# Side-chain replacements in a minibinder for diphthine--ammonia ligase

The starting design is a helical minibinder of 65 residues, modelled against diphthine--ammonia ligase. All structures and outcomes here come from computational prediction, so real binding may differ.

Target sequence: MIAKDTPFVASYSGGKDSTLALWRAVRAGARPLALLTMLDETGERSRSHGVSPAVLDAQAALLGLPRISGHASWGDYERVFVEKLGHAREMGAAAAVFGDIDLVAHRQWEEQVCLAAGLAPELPLWGEDRLALVREFVDAGFTARIVVIRRDLMADDYLGQVLDHALIARMLAEGIDPCGEAGEFHTLVTGGPLFGAPLALDVRGVRADGNYLSLDFGLAASI

Starting binder sequence: MSEDDLKTEEGLKKIVERLLKSGNSLFKKMYEESKDELNSPKGYRRLLSRFFKKFNRDFYDFLKE

Folding the sequences together gives this model.
Amino acid sequence: MIAKDTPFVASYSGGKDSTLALWRAVRAGARPLALLTMLDETGERSRSHGVSPAVLDAQAALLGLPRISGHASWGDYERVFVEKLGHAREMGAAAAVFGDIDLVAHRQWEEQVCLAAGLAPELPLWGEDRLALVREFVDAGFTARIVVIRRDLMADDYLGQVLDHALIARMLAEGIDPCGEAGEFHTLVTGGPLFGAPLALDVRGVRADGNYLSLDFGLAASI
Amino acid sequence: MSEDDLKTEEGLKKIVERLLKSGNSLFKKMYEESKDELNSPKGYRRLLSRFFKKFNRDFYDFLKE
Repeated sequence: MIAKDTPFVASYSGGKDSTLALWRAVRAGARPLALLTMLDETGERSRSHGVSPAVLDAQAALLGLPRISGHASWGDYERVFVEKLGHAREMGAAAAVFGDIDLVAHRQWEEQVCLAAGLAPELPLWGEDRLALVREFVDAGFTARIVVIRRDLMADDYLGQVLDHALIARMLAEGIDPCGEAGEFHTLVTGGPLFGAPLALDVRGVRADGNYLSLDFGLAASI
Repeated sequence: MSEDDLKTEEGLKKIVERLLKSGNSLFKKMYEESKDELNSPKGYRRLLSRFFKKFNRDFYDFLKE
């Protein structure tokens, strides 16, 4: 576990796993300095219309953290990632926190880039039971909406739902991994511990993209 | 590439080849560790979905490039 008072940057997708990893590091007494997200080389392409830089910035603001953004092609992704970890190190980070659970290739890659940047790799969720982690996330009071599903694996009506114990039980009954670690679905965290207020979304509809169905959303207007 | 490429093993292989040619170091590592599973469209889809989960992207967006 990350040591108390360790300053860190969190690799942060905005989803449940990276949020739970951030939470555990904070609970251990470590000091978050920034969130790190990686986008395509234009900075405009995300997995869905609703997961734009604006949404990620709003989420970061509600977490009270600055967001470091890396823009990269597939081929220069590692170089840019190491560069942005270096930026976090210049801010005073000693560690980088990742939300990976049990995919060894992801861990090894993260260890490699952290070594290159002079940061300690920290994986607070590593090797733990996938179902137990999803239940911990819900029990901690986090809210997350399902923003993308694979239609060949899940019914369309999962889209837009809040991940809760009832939805976990439904996924299990239908043979779906509630952790979504094989990419069955993606989440956007909208509230819970660490958040100053809920992230308000304006849901506009759905978008189909081959075997994927994505929630079409943006930020709700301030009143 | 097209949505129909995702329905066949041959189409999925073309997507994997494109990613290998891109030089992405994480994908190369994941590919090498997944070789024993790449005997069906399901195996290829699992590899691709796990990779793109890391990058906040789905592989249908990748196909449009």

The binder's third helix lies against target Ala105, His106 and Trp109. Its fourth helix gathers phenylalanines around target Trp74 and extends lysines toward acidic groups. A short loop then leads to the fifth helix, which rests on the target stretch from Asp209 to Tyr212. Each step is compared with the baseline, the best design so far.

## Step 1: M30W and Y60Q

What happens with tryptophan in the third helix and glutamine in the fifth?

Result: The predicted effect is strongly negative, and the baseline stays. Binder Met30 originally touches target His106, while Tyr60 covers target Asp209, Gly210 and Tyr212. The variant cannot be placed reliably, so crowding by tryptophan and loss of the tyrosine ring are only possible causes.

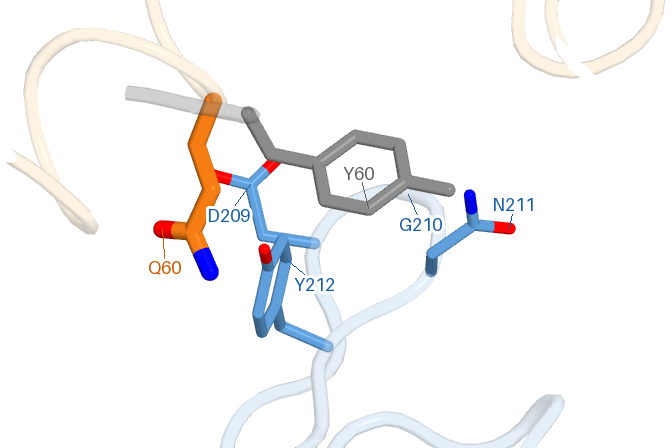
Y60Q beside target Asp209, Gly210, Asn211 and Tyr212, with the old side chain gray, the new one orange and target residues blue. Each close-up shows one of several predicted models, with close polar atoms joined by dashes; only those that persist from model to model count as bonds in the text.

## Step 2: S22W and D61N

How does the design respond to more bulk in the second helix and one less charge in the fifth?

Result: The pair is expected to reduce affinity sharply and is dropped. Binder Ser22 only grazes target Trp74 and Gly75, and Asp61 sits near the similarly charged target Asp209. Asparagine should ease that repulsion, while tryptophan may not fit, but no dependable pose emerges to test either idea.

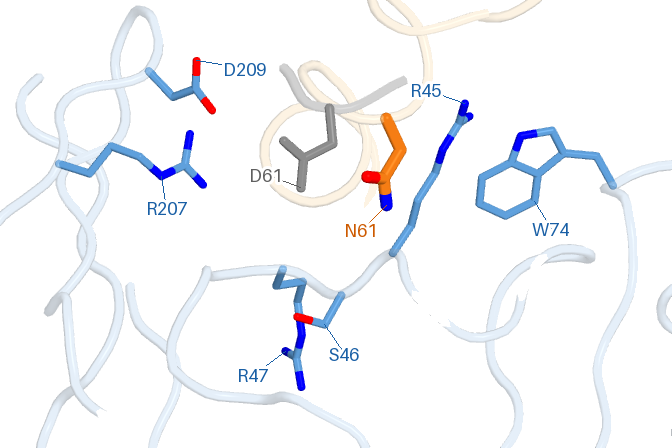
D61N overlaid on the baseline pose, near target Arg45, Ser46, Arg207 and Asp209.

## Step 3: S25N and R57P

What do asparagine in the third helix and proline in the loop do?

Result: Predicted affinity falls steeply, so neither is kept. In the baseline, Ser25 hydrogen-bonds to target Glu78 and Trp109, and Arg57 forms a salt bridge with target Asp40. The variant's placement is uncertain. Asparagine may be too long for serine's bonds, and proline may distort the loop.

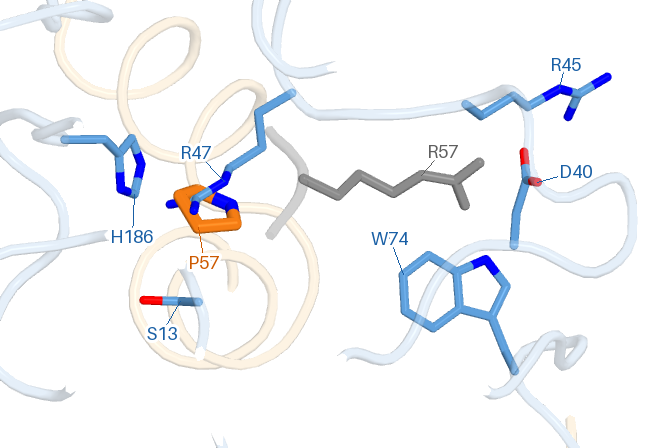
R57P overlaid on the baseline pose, near target Asp40, Arg47 and Trp74.

## Step 4: M30L and F55L

How does leucine fare in both the third and fourth helices?

Result: The predicted effect is negative, and the baseline stands. Binder Met30 lies against target His106, and Phe55 against target Trp74 and Tyr77. Leucine remains hydrophobic but may reach these rings less well, although the variant yields no trustworthy arrangement to inspect.

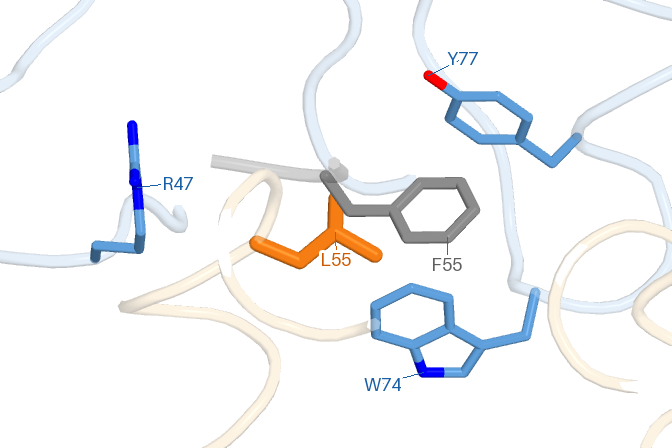
F55L overlaid on the baseline pose, with target Arg47, Trp74 and Tyr77.

## Step 5: N56E and Y60L

What follows from glutamate in the loop and leucine in the fifth helix?

Result: The predicted effect is neutral, and the pair is not adopted. Binder Glu56 hydrogen-bonds to target Ser13, as the asparagine does. Leu60 still touches target Asp209 and Tyr212 but gives up Gly210 and the bond to the Asn211 backbone. Nonpolar packing may supply much of what tyrosine offers here.

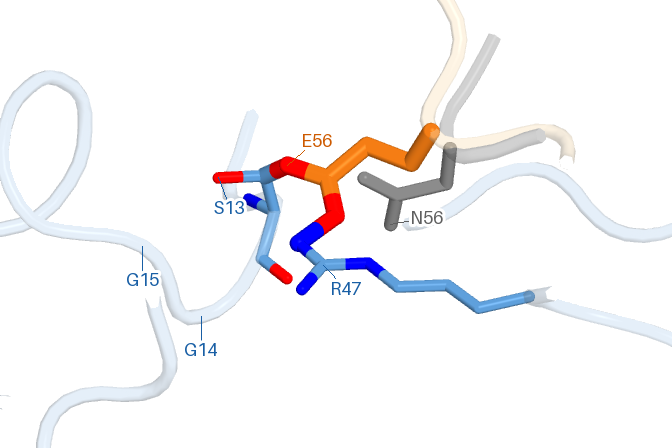
N56E beside target Ser13, Gly14, Gly15 and Arg47.

## Step 6: K54H and R57E

What if two positive residues, in the fourth helix and the loop, become histidine and glutamate?

Result: Expected affinity is about unchanged, so the baseline remains. Binder position 54 trades salt bridges with target Asp100 and Glu110 for a hydrogen bond to target His106. Position 57 switches its salt bridge from target Asp40 to target Arg47. The new partners may roughly offset the old.

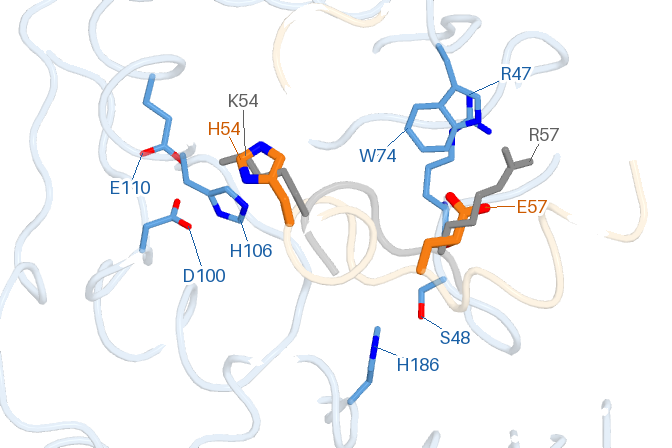
K54H and R57E among target Arg47, Trp74, Asp100, His106 and Glu110.

## Step 7: S22T and F59I

What comes of branched side chains in the second and fifth helices?

Result: The predicted effect is strongly positive, making this the new baseline. Thr22, with its extra methyl group, rests against target Trp74, which serine only brushes. Ile59 largely withdraws from target Tyr212. Elsewhere, binder Ser49 loses its bond to that tyrosine, but repulsions disappear between binder Arg45 and target Arg150 and between binder Lys53 and target Lys16. Better packing and a small shift in seating could both contribute.

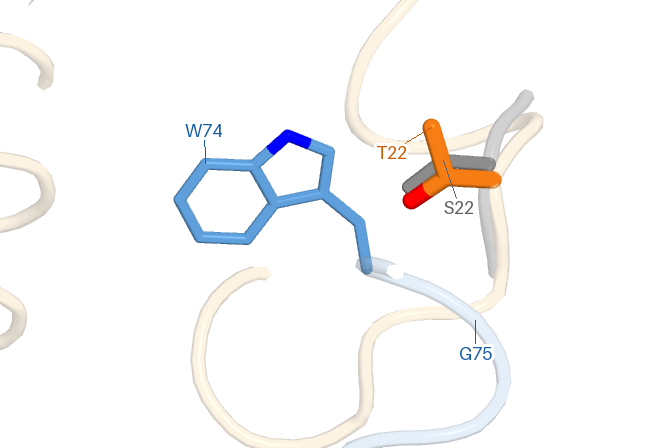
S22T next to target Trp74 and Gly75.

## Step 8: R57E and D58I

How do glutamate and isoleucine behave side by side in the loop?

Result: They are expected to reduce affinity greatly and are discarded. In the baseline, Arg57 leans on target Trp74, while Asp58 touches target His49 and shares a backbone hydrogen bond with it. Isoleucine would remove a repulsion with target Asp209 but may suit this polar turn poorly. The variant's own contacts cannot be established.

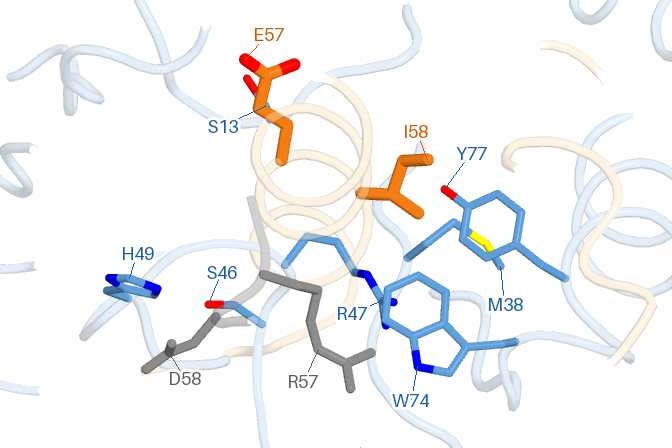
R57E and D58I overlaid on the baseline pose, near target Arg47, His49 and Trp74.

## Step 9: N56H and E65Y

What is the effect of rings in the loop and at the chain's end?

Result: It is predicted to be negative, and neither carries forward. Binder Asn56 has only glancing contacts in this baseline, whereas His56 meets target Ser13, Arg47 and Ser48, bonding backbone to backbone with the last. Tyr65 finds no stable partner, where glutamate skims target Trp74. These contacts do not explain the decline.

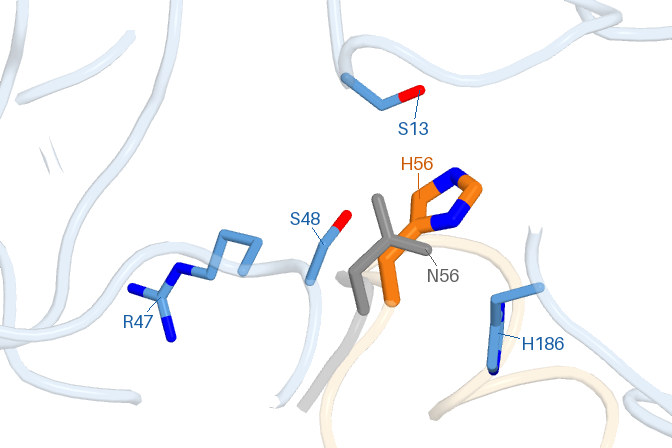
N56H with target Ser13, Arg47, Ser48 and His186.

## Step 10: S49F and F52Y

What happens when the fourth helix gains a ring at one site and a hydroxyl at another?

Result: A large drop in affinity is predicted, leaving the baseline in place. Binder Ser49 hydrogen-bonds to target Arg150, which a phenylalanine side chain cannot do. Phe52 sits against target Trp74, where a hydroxyl might be buried without a partner. Both explanations are tentative because the variant has no reliable placement.

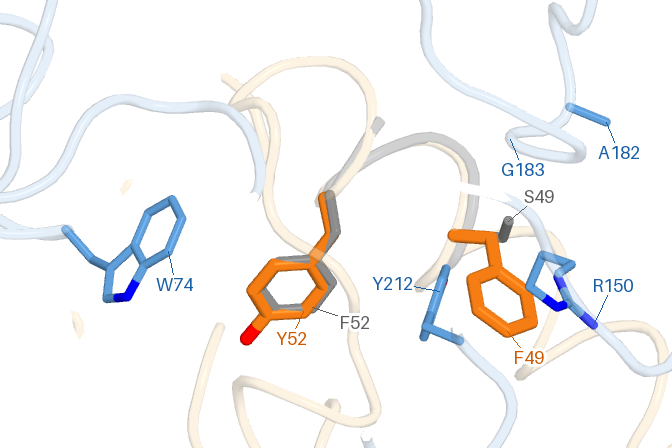
S49F and F52Y overlaid on the baseline pose, with target Trp74, Arg150 and Tyr212.

## Step 11: K29L and D58N

How does removing charges from the third helix and the loop play out?

Result: The pair is expected to enhance affinity and joins the baseline. Leu29 keeps lysine's packing against target Gln108 and Trp109, though not its hydrogen bond to Gln112. Binder Asn58 stays on target His49 and hydrogen-bonds to target Asp209, which aspartate repels. Turning repulsion into attraction is a plausible cause, but leucine may contribute too.

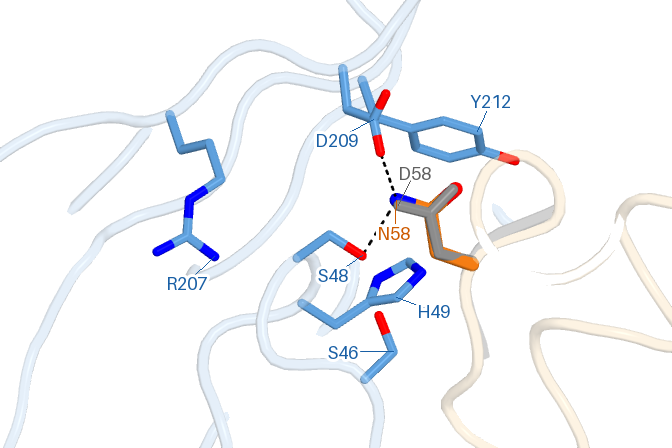
D58N among target Ser48, His49, Asp209 and Tyr212.

## Step 12: S25W and Y60H

What about tryptophan in the third helix with histidine in the fifth?

Result: The predicted effect is strongly negative, so both are set aside. Binder Trp25 spreads over target Glu78, Trp109, Gln112 and Val113 and bonds to Gln112, but loses serine's hydrogen bonds to Glu78 and Trp109. Binder His60 packs much like tyrosine, with its bond moving from the backbone of target Asn211 to that of Asp209. Broader contact may not repay the loss of well-placed bonds.

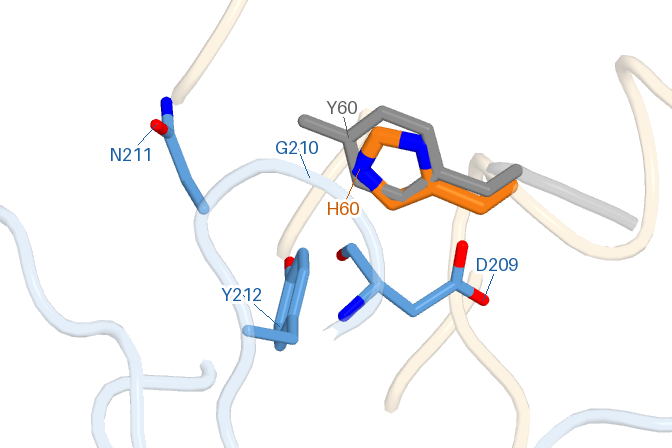
Y60H against target Asp209, Gly210, Asn211 and Tyr212.

## Step 13: L26V and R50Y

What do valine in the third helix and tyrosine in the fourth bring?

Result: Their predicted effect is positive, and both enter the baseline. Val26 keeps target Trp109 and exchanges target His106 for Tyr77. Binder Arg50 lies near the equally positive target Arg130. Tyr50 instead hydrogen-bonds to it, while retaining target Leu103 and adding Glu181 and Ala182. Binder Tyr60 also engages target Asn211 more fully. Charge relief probably helps, although valine's share cannot be separated.

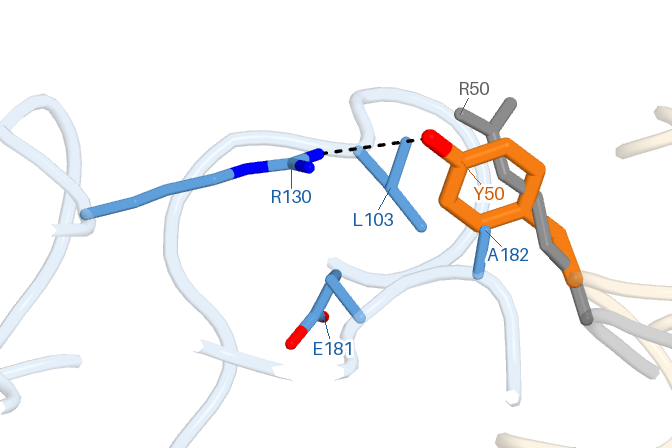
R50Y with target Leu103, Arg130, Glu181 and Ala182.

## Step 14: M30Q and F55W

How do an amide in the third helix and a larger ring in the fourth fare?

Result: Modelled affinity drops sharply, and the baseline holds. Gln30 keeps methionine's contacts with target Ala105 and His106 and adds a bond to the latter. Binder Trp55 still meets target Trp74 and Tyr77. However, hydrogen bonds vanish between binder Lys53 and the target Phe185 backbone, and between binder Asn58 and target Asp209, suggesting that the pair unsettles the wider fit.

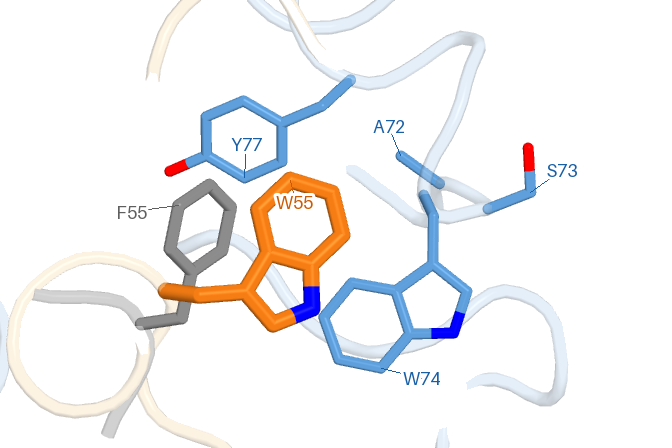
F55W beside target Ala72, Ser73, Trp74 and Tyr77.

## Step 15: L29F and K53R

What if residues in the third and fourth helices grow while keeping their character?

Result: This is expected to reduce affinity, and neither is retained. Phe29 adds target Gln112 to leucine's contacts. Binder Arg53 gains a salt bridge with target Asp17 but approaches the positive target Lys16, and it loses lysine's contacts with target Phe185 and His186. Binder Tyr60 also loses its bond to the target Asn211 backbone. Lysine's compact tip may fit this site better.

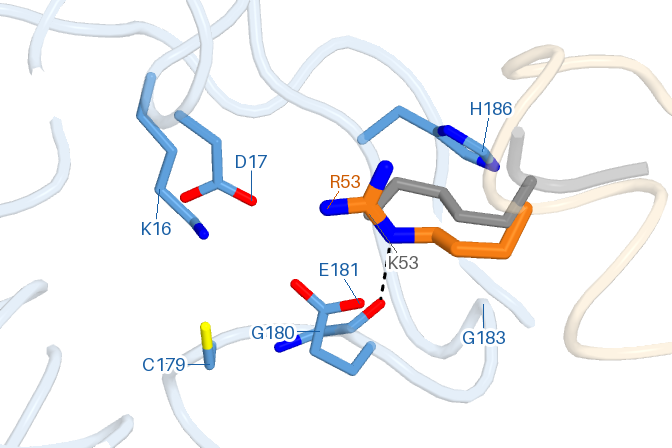
K53R among target Lys16, Asp17, Gly180 and His186.

## Step 16: E3F and R57E

How does phenylalanine in the first helix combine with glutamate in the loop?

Result: The computed effect is negative, so the baseline is unchanged. Binder position 3 hardly reaches target Gly210 with either side chain. Glu57 keeps target Trp74 and leaves target Asp40 for a salt bridge with target Arg47. Meanwhile, binder Val26 loses target Tyr77, and binder Lys53 loses its bonds to the target backbone, which may outweigh the gains.

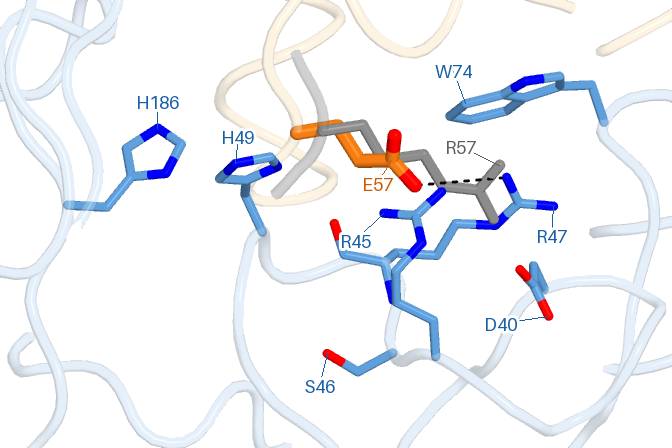
R57E near target Asp40, Arg47, His49 and Trp74.

## Step 17: K54H and R57E

What does the pair from step 6 do in the present baseline?

Result: This time the predicted effect is strongly negative, and the pair is rejected. Binder His54 again bonds to target His106 at the cost of salt bridges to Asp100 and Glu110, and binder Glu57 pairs with target Arg47. Now binder Val26 and Lys53 also lose their packing on target Tyr77 and His186, respectively, and Tyr60 loses a bond to target Asn211. The cost of a trade seems to depend on the surrounding interface.

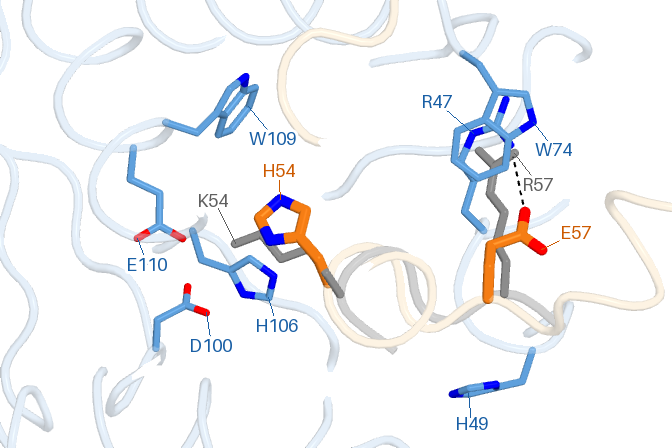
K54H and R57E with target Arg47, Trp74, Asp100, His106 and Glu110.

## Step 18: M30I and R57L

What happens with branched hydrophobic residues in the third helix and the loop?

Result: They are expected to reduce affinity and are not kept. Ile30 holds target Ala105 but loses His106, while binder Leu57 keeps target Trp74 and swaps target Asp40 for His49. Despite some new contacts elsewhere, binder Tyr50 leaves target Glu181 and Ala182, and binder Val26 leaves target Tyr77. The longer original side chains may seat the helices better.

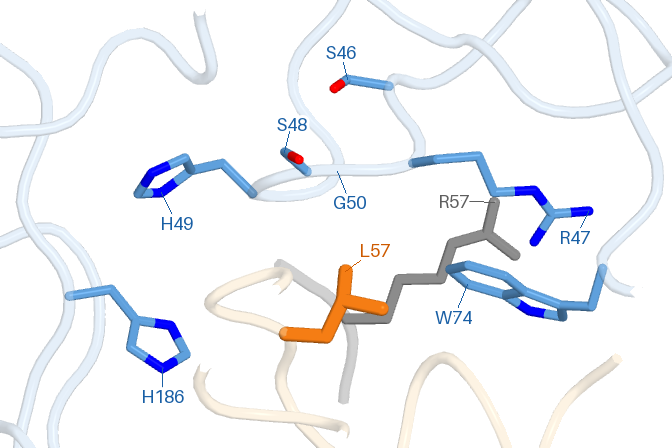
R57L beside target Arg47, His49, Trp74 and His186.

## The resulting design

The best design comes from step 13 and carries S22T, L26V, K29L, R50Y, D58N and F59I. It is predicted to be far better than the start, and its interface is modelled with confidence.

Final binder sequence: MSEDDLKTEEGLKKIVERLLKTGNSVFKLMYEESKDELNSPKGYRRLLSYFFKKFNRNIYDFLKE

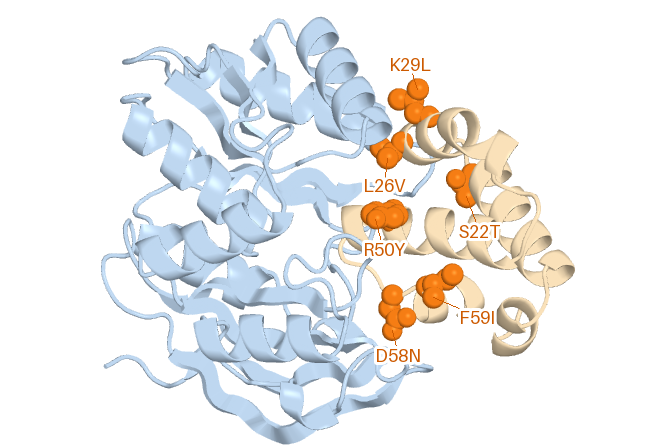
The whole final complex, with the target pale blue, the binder pale orange and side chains that differ from the start as orange spheres.

## What does this target want from a binder?

Because replacements come in pairs, preferences at single positions are inferences. The predictions favor enclosing target Trp74 with binder Thr22 and phenylalanines at 51, 52, 55 and 62. Around target Trp109, they favor a small hydrogen-bonding serine at binder position 25 and modest hydrophobic residues at 26 and 29, with flexible Met30 reaching target His106.

For polar contacts, the predictions favor binder Lys53 bonding to the target backbone and Lys54 pairing with target Asp100 and Glu110. Neutral hydrogen-bonding residues are preferred to like charges at two sites: binder Tyr50 facing target Arg130, and binder Asn58 facing target Asp209. Binder position 60 appears to need packing against target Tyr212, from tyrosine or possibly leucine, whereas 59 needs no ring.

The predictions disfavor variants with tryptophan at binder positions 22, 25, 30 or 55, or with Phe49 and Tyr52 together, and no variant replacing Arg57 improves on its baseline. They also caution against adding local contacts at the expense of established hydrogen bonds and packing elsewhere.